The target is the acyl-coenzyme A thioesterase THEM4 from Armatimonadota, or possibly one domain of it. The binding site is a patch made mostly of loops, including the N-terminal segment, along with part of a strand.

Target sequence: MIRRLPHSHRCFVCGDTNPAGLHVRFETDGNKVWTTLALGEPHMGYLGISHGGVLAAVLDETMGWAPAVHTGRFCMAIELNLEYRKSVPIGEPVTVTGYMTDVSRRIWEGCGEIRGADGTLYVRGRGRFMPMSEQATDEVMDMLVFDEGTLTRDQIVAARERFRAAKG

The binder is a three-helix minibinder of 86 residues, starting from this sequence: SDDDDDSDSPAAREEVQEIIQLAQKALNLLADARADGASEKAKKKLRKALAELMEKIEEFKEKNGSGRKAVKRLERYFAKVIAEQQ

The predicted pose of the binder on its target:
Amino acid sequence: MIRRLPHSHRCFVCGDTNPAGLHVRFETDGNKVWTTLALGEPHMGYLGISHGGVLAAVLDETMGWAPAVHTGRFCMAIELNLEYRKSVPIGEPVTVTGYMTDVSRRIWEGCGEIRGADGTLYVRGRGRFMPMSEQATDEVMDMLVFDEGTLTRDQIVAARERFRAAKG
Amino acid sequence: SDDDDDSDSPAAREEVQEIIQLAQKALNLLADARADGASEKAKKKLRKALAELMEKIEEFKEKNGSGRKAVKRLERYFAKVIAEQQ
């Protein structure tokens, strides 16, 4: 079941009222998080090439959602390691994907990718995350905009309960 | 580096930027149309945005030829999206 994620107002990546923002929207199936975007000239690095730092910001936010949808808990990123495999041309539609790979230890690990529609791997990311408490997660959720039809706060809490049950 | 334009025209560059903005709008509306519980209203908004995007791409090609790689990439991608709407 695919759901759209909530957003903020002023975030550079997802904010709806940030005039400098990318205005992207994220989707999830409860395990992975992704978004599709095409960068234009305001976010150019080298001539005709998307700025690597802008791609990093999108990947960071994409991977940053993965703990919440997977475990019901947001995280603070400790480390984001990016491998820039190929330059992303301006106007290239790419999909950015993030997911958790290890939530069994105190520091959680996740991965992310930026791929073209033809499967080209542009960027690979690895992240290490310190999970927030459930209370801190709830405080973050208080600041989000949950539009009608998006993944709800209750659904994030339900993921938390499922994750606790699986840990046993 | 992908320098896909022989254009020195500021107008052509502005048109490419406008097309990319329309493409991002269409991508966001595509996400809405794919979301669980998507309404017929959401699907109609997507179809309208796709029509607007493709019309702008056709206008660009009539004025400038089909030489801009960014426009070609978007056209190819959204042709597939439109076909999937069937």

All structures and binding outcomes here are computed predictions, and none comes from an experiment. Each mutant is made from the parent, meaning the best design so far, and is compared with it. Mutations always refer to binder residues.

## Mutant 1

How does R34K/D36H, in helix 1 and the loop after it, fare?

Prediction: It scores far below the parent, with no reliable bound pose. In the parent, binder R34 has no steady target contact, while D36 rests against target M1 and I2 and forms a backbone-to-backbone hydrogen bond with I2. Either mutation, or both, could be responsible.

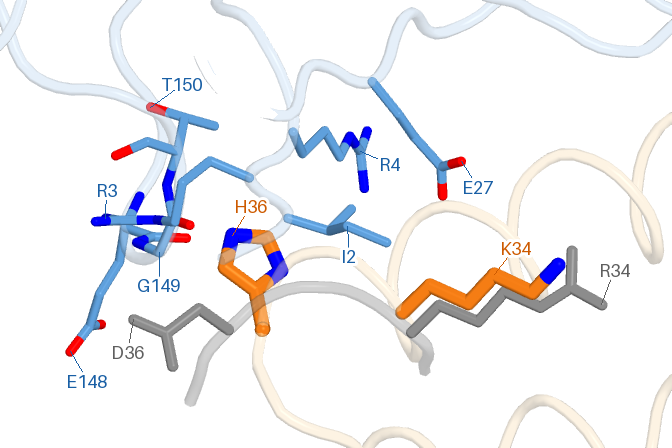
R34K/D36H is overlaid on the parent's pose near target I2, R4 and E27, with old side chains gray, new ones orange and target residues blue. Only one of the repeated predictions is pictured each time, with dashes for its possible hydrogen bonds; the text goes by what most predictions agree on, which may be fewer bonds.

## Mutant 2

What follows from R73L in helix 3?

Prediction: Binding is predicted to diminish sharply, and no convincing pose remains. The parent's arginine lies against target P89, G91 and E92 and forms a salt bridge with E92. Leucine is shorter and nonpolar, so it probably cannot satisfy this acidic loop.

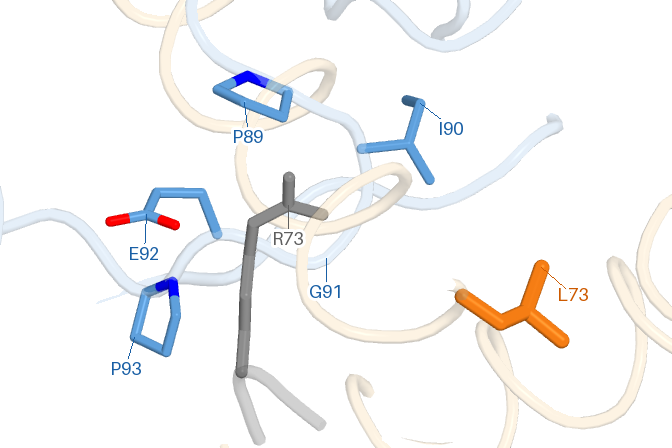
R73L is overlaid on the parent's pose beside target P89 through P93.

## Mutant 3

What does L27E do in helix 1?

Prediction: The mutant is far inferior by the score, and its placement on the target is uncertain. The parent's leucine sits against the target strand at T36 and L37. Glutamate would put a charge into that nonpolar contact, where shedding water is likely to be costly.

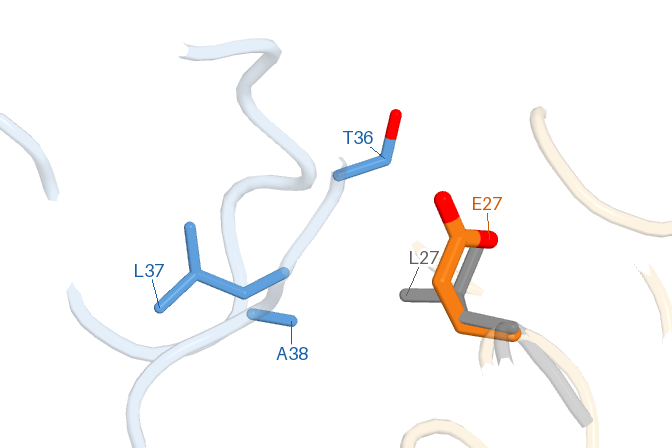
L27E is overlaid on the parent's pose next to target T36, L37 and A38.

## Mutant 4

How does R34H, in helix 1, compare with the parent?

Prediction: It scores far lower and finds no dependable pose. Binder R34 makes no steady target contact in the parent, so the contacts do not explain the result. Histidine is shorter and mostly uncharged, and arginine's reach or charge may matter in a less direct way.

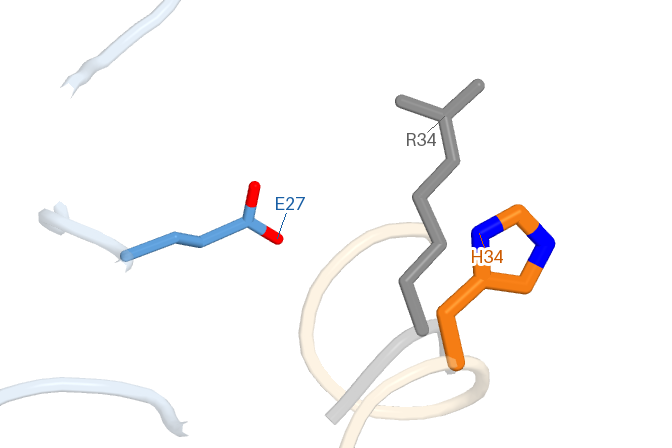
R34H is overlaid on the parent's pose near target E27.

## Mutant 5

What is the effect of I20Y/N28D, both in helix 1?

Prediction: This pair is predicted to diminish binding. Binder I20 lies on target G40, and tyrosine extends that contact to E41 and I90. Binder N28 hydrogen-bonds to the backbone of target H23 and rests on R25, whereas D28 instead has a backbone hydrogen bond with target R4. The tyrosine's wider reach does not make a better design here, though the two effects cannot be separated.

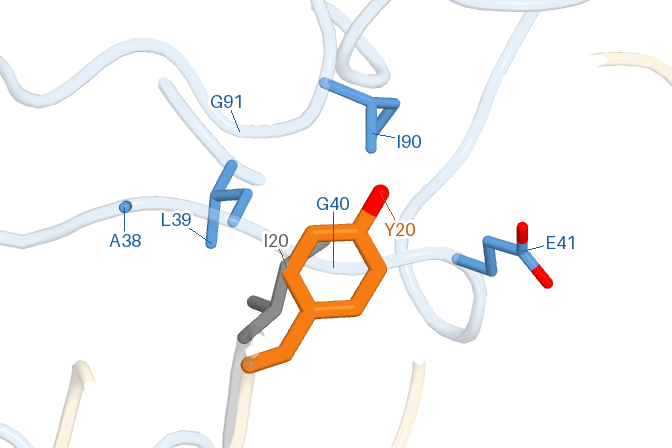
I20Y is shown with target G40, E41, I90 and their neighbors.

## Mutant 6

What happens with D36F, in the loop after helix 1?

Prediction: By the score it is far inferior, and the model cannot settle on a pose. The parent's D36 contacts target M1 and pairs its backbone with that of I2. Phenylalanine has the same backbone groups, so its bulk or lack of charge presumably disturbs the loop's fit.

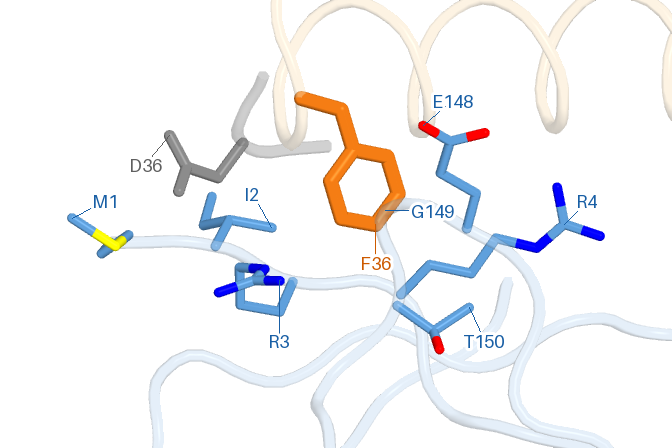
D36F is overlaid on the parent's pose beside target M1 through R4 and E148 through T150.

## Mutant 7

How does A35V, in the same loop, fare?

Prediction: It scores far above the parent. Alanine only grazes target I2, whereas valine nestles against I2, R3 and R4. Its two extra methyl groups seem to fill space along the target's N-terminal segment. Elsewhere, binder R34 gains a salt bridge with target E27, and binder Q17 loses its contact with target P42. A35V is carried forward in the new parent.

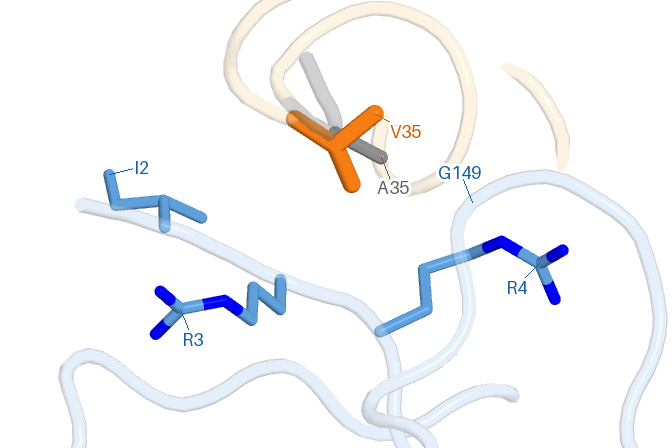
A35V is shown with target I2, R3, R4 and G149.

## Mutant 8

What follows from the loop pair V35N/D36F?

Prediction: A steep drop in binding is predicted, with no trustworthy pose. Polar asparagine replaces the valine that lies against target I2, R3 and R4, and phenylalanine replaces the aspartate hydrogen-bonded to the I2 backbone. D36F alone was already very damaging in the starting design, so this says little about V35N itself.

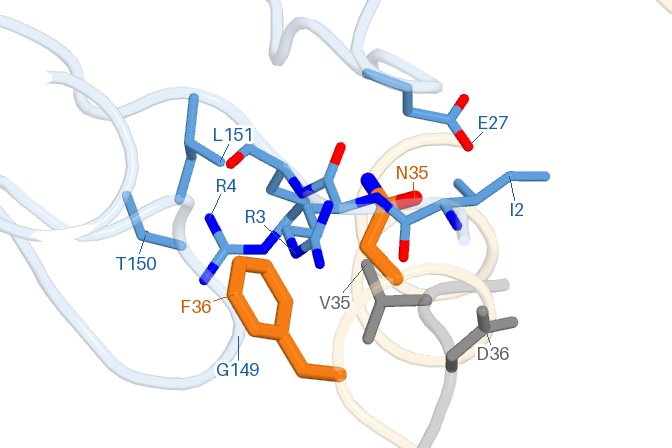
V35N/D36F is overlaid on the parent's pose near target I2, R3, R4 and G149.

## Mutant 9

What does N28V do in helix 1?

Prediction: The mutant falls far below the parent in score. The parent's N28 hydrogen-bonds to the backbone at both target H23 and R25, while valine merely brushes them. Binder D36 also loses one hydrogen bond to the target I2 backbone. Asparagine's amide can both donate and accept hydrogen bonds, which probably suits this stretch. Valine can do neither, and the aspartate tried earlier can only accept.

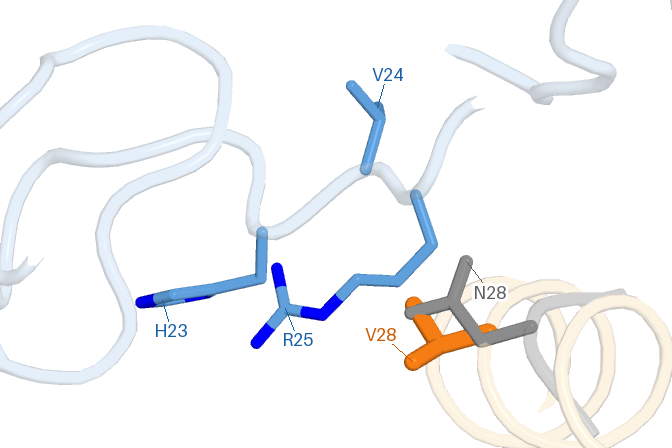
N28V is shown with target H23, V24 and R25.

## Mutant 10

How does R13H/D32W, in helix 1, compare with the parent?

Prediction: It is far inferior by the score. Binder R13 forms a salt bridge with target E41, which histidine scarcely reaches. Binder D32 forms salt bridges with target R4 and R25, whereas tryptophan only leans on R4. Lost charge pairing is a plausible cause, but the share of each mutation is unknown.

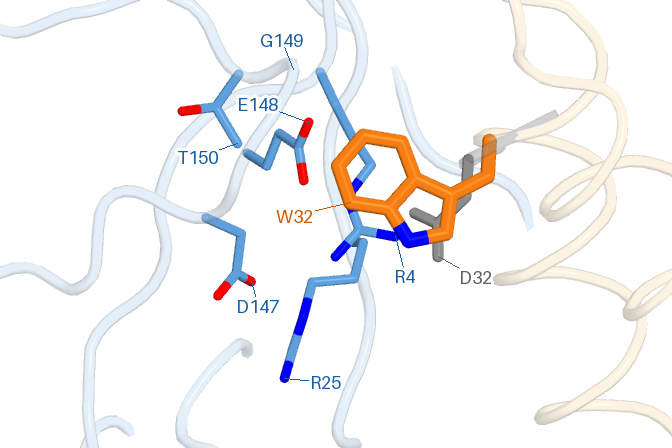
D32W is shown with target R4, R25 and D147 through T150.

## Mutant 11

What is the effect of K45R in helix 2?

Prediction: The score is essentially level with the parent's. Neither lysine nor arginine makes a steady target contact here, and both are positive, so little change is reasonable. The parent keeps K45.

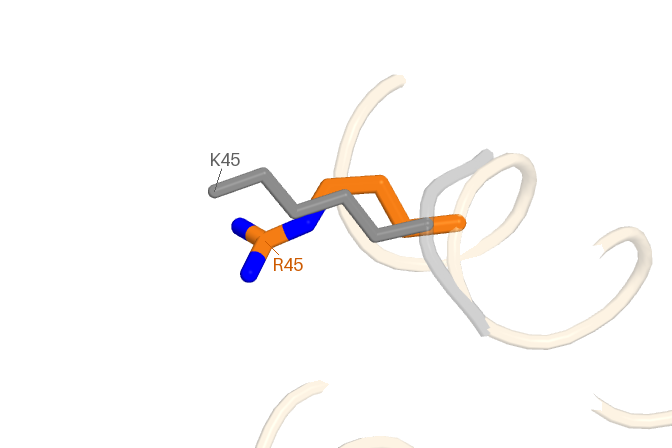
K45R is shown with no target residue close enough to draw.

## Mutant 12

What happens with A31L/R73H, in helices 1 and 3?

Prediction: Predicted binding diminishes greatly, and no clear pose emerges. In the parent, binder A31 sits against target E27, and binder R73 contacts target P89 and forms a salt bridge with E92. Leucine may crowd the first site and histidine may weaken the second, but the pair cannot distinguish these possibilities.

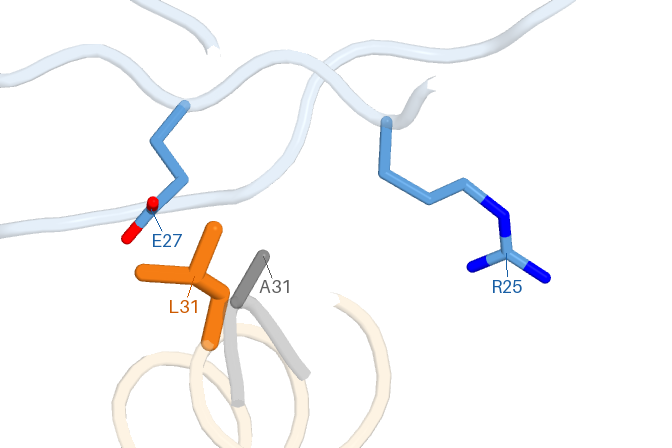
A31L is overlaid on the parent's pose beside target R25 and E27.

## Mutant 13

How does L74I/A79K, in helix 3, fare?

Prediction: It is superior by the score. Binder L74 touches target P93, whereas isoleucine touches G91. Position 79 has no steady target contact before or after. Binder V35 also gains a contact with target G149, and binder R73 gains a hydrogen bond to the target I90 backbone. Helix 3 may sit better against this loop, although neither mutation can take the credit alone. Both join A35V in the new parent.

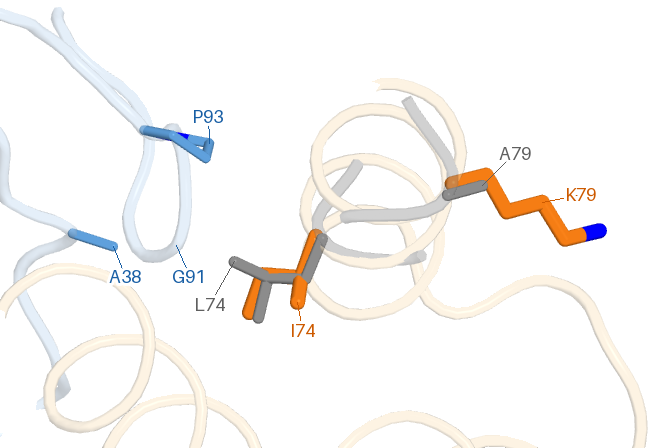
L74I/A79K is shown with target A38, G91 and P93.

## Mutant 14

What follows from R13V in helix 1?

Prediction: This mutant scores below the parent. Binder R13 hardly meets target E41 in this parent, and the same goes for valine, so the local contacts explain little. Farther off, binder R34 loses its salt bridge with target E27, and binder V35 trades target G149 for I2. The binder may have shifted a little as a whole.

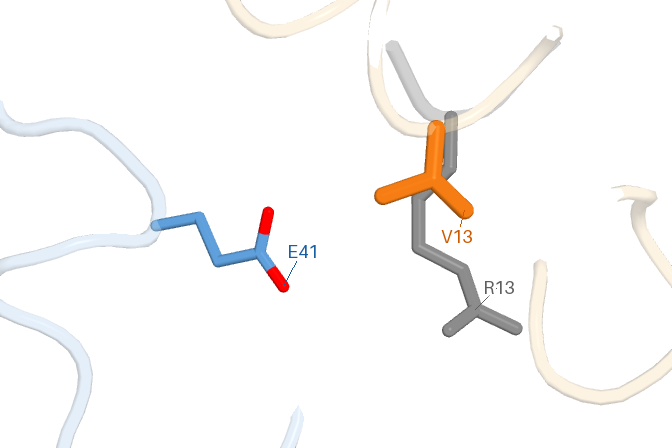
R13V is shown with target E41.

## Mutant 15

What does R73H do on its own in helix 3?

Prediction: It is predicted to diminish binding. Histidine touches and hydrogen-bonds to target E92, but lacks arginine's salt bridge there, its contact with P89 and its hydrogen bond to the I90 backbone. Among other shifts, binder Q24 loses a hydrogen bond to the target T36 backbone. Together with R73L, this suggests that polarity helps, but a long, positive side chain serves better.

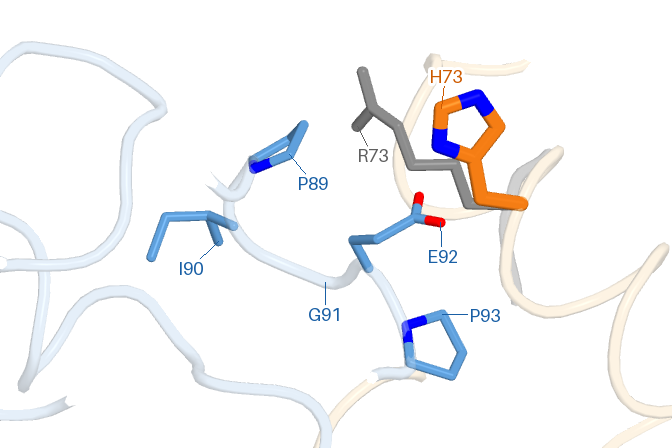
R73H is shown with target P89 through P93.

## Mutant 16

How does L27I, in helix 1, compare with the parent?

Prediction: The score marks it as inferior. Isoleucine contacts target T36 and L37 just as leucine does. However, binder N28 and R73 lose their hydrogen bonds to the backbone at target R25 and I90, respectively, and binder V35 moves from target G149 to I2. Branching closer to the backbone may alter how the helix sits, so shape appears to count as well as nonpolar character.

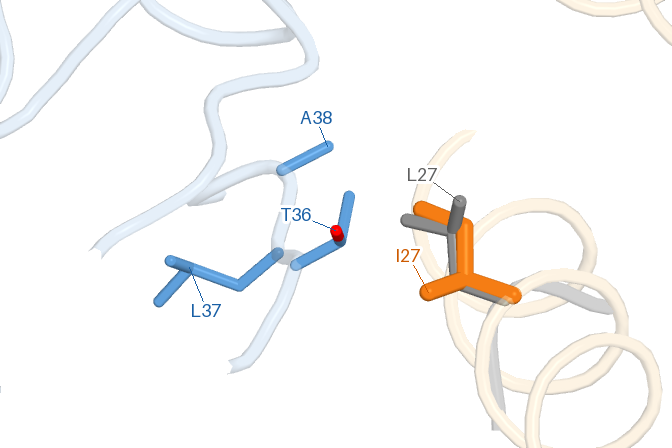
L27I is shown with target T36, L37 and A38.

## Mutant 17

What is the effect of D32E in helix 1?

Prediction: It scores lower than the parent. Glutamate keeps the charge and still lies against target R4, yet loses the salt bridges with both R4 and R25. Among other changes, binder R73 loses its hydrogen bond to the target I90 backbone. The extra methylene probably carries the carboxylate away from the spot where it can reach both arginines.

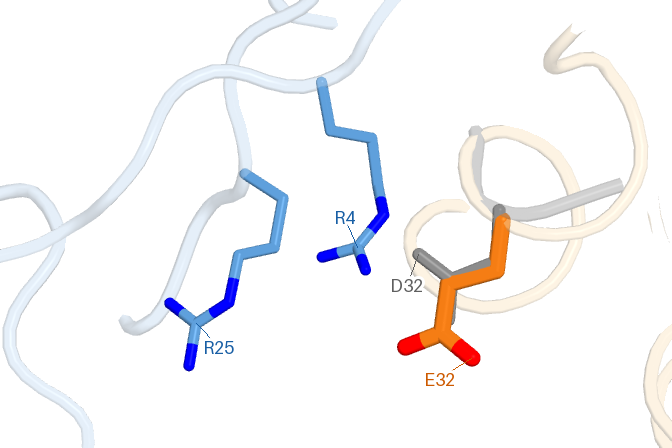
D32E is shown with target R4 and R25.

## What the target wants

The best design overall carries A35V/L74I/A79K. It scores far above the starting design, and its interface is modelled with confidence.

Final sequence: SDDDDDSDSPAAREEVQEIIQLAQKALNLLADARVDGASEKAKKKLRKALAELMEKIEEFKEKNGSGRKAVKRIERYFKKVIAEQQ

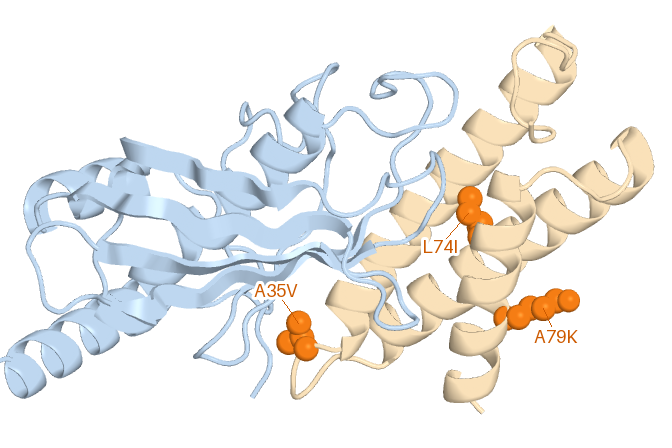
The final complex has the target in pale blue, the binder in pale orange and the side chains that differ from the start as orange spheres.

Along binder helix 1, the predictions favor leucine at 27 against target T36 and L37, asparagine at 28 for the backbone of target H23 and R25, and a short acid at 32 for target R4 and R25. They also favor keeping arginine at 34, which pairs with target E27, and at 13, where the reason is less clear. In the following loop, they favor a compact nonpolar valine at 35 and aspartate at 36 against the target's N-terminal segment.

In binder helix 3, the predictions favor arginine at 73 for target E92 and the I90 backbone. I74 and K79 are supported only as a pair. Binder Q17, I20, Q24, A31 and Y77 also contact the target, but none was changed alone, so their requirements remain open.

The predictions argue against a charge at binder position 27, a nonpolar residue at 28 or 73, and an aromatic ring at 36. Even L27I and D32E score below their parent, so this site appears to favor side chains of the right length and shape as well as the right chemistry.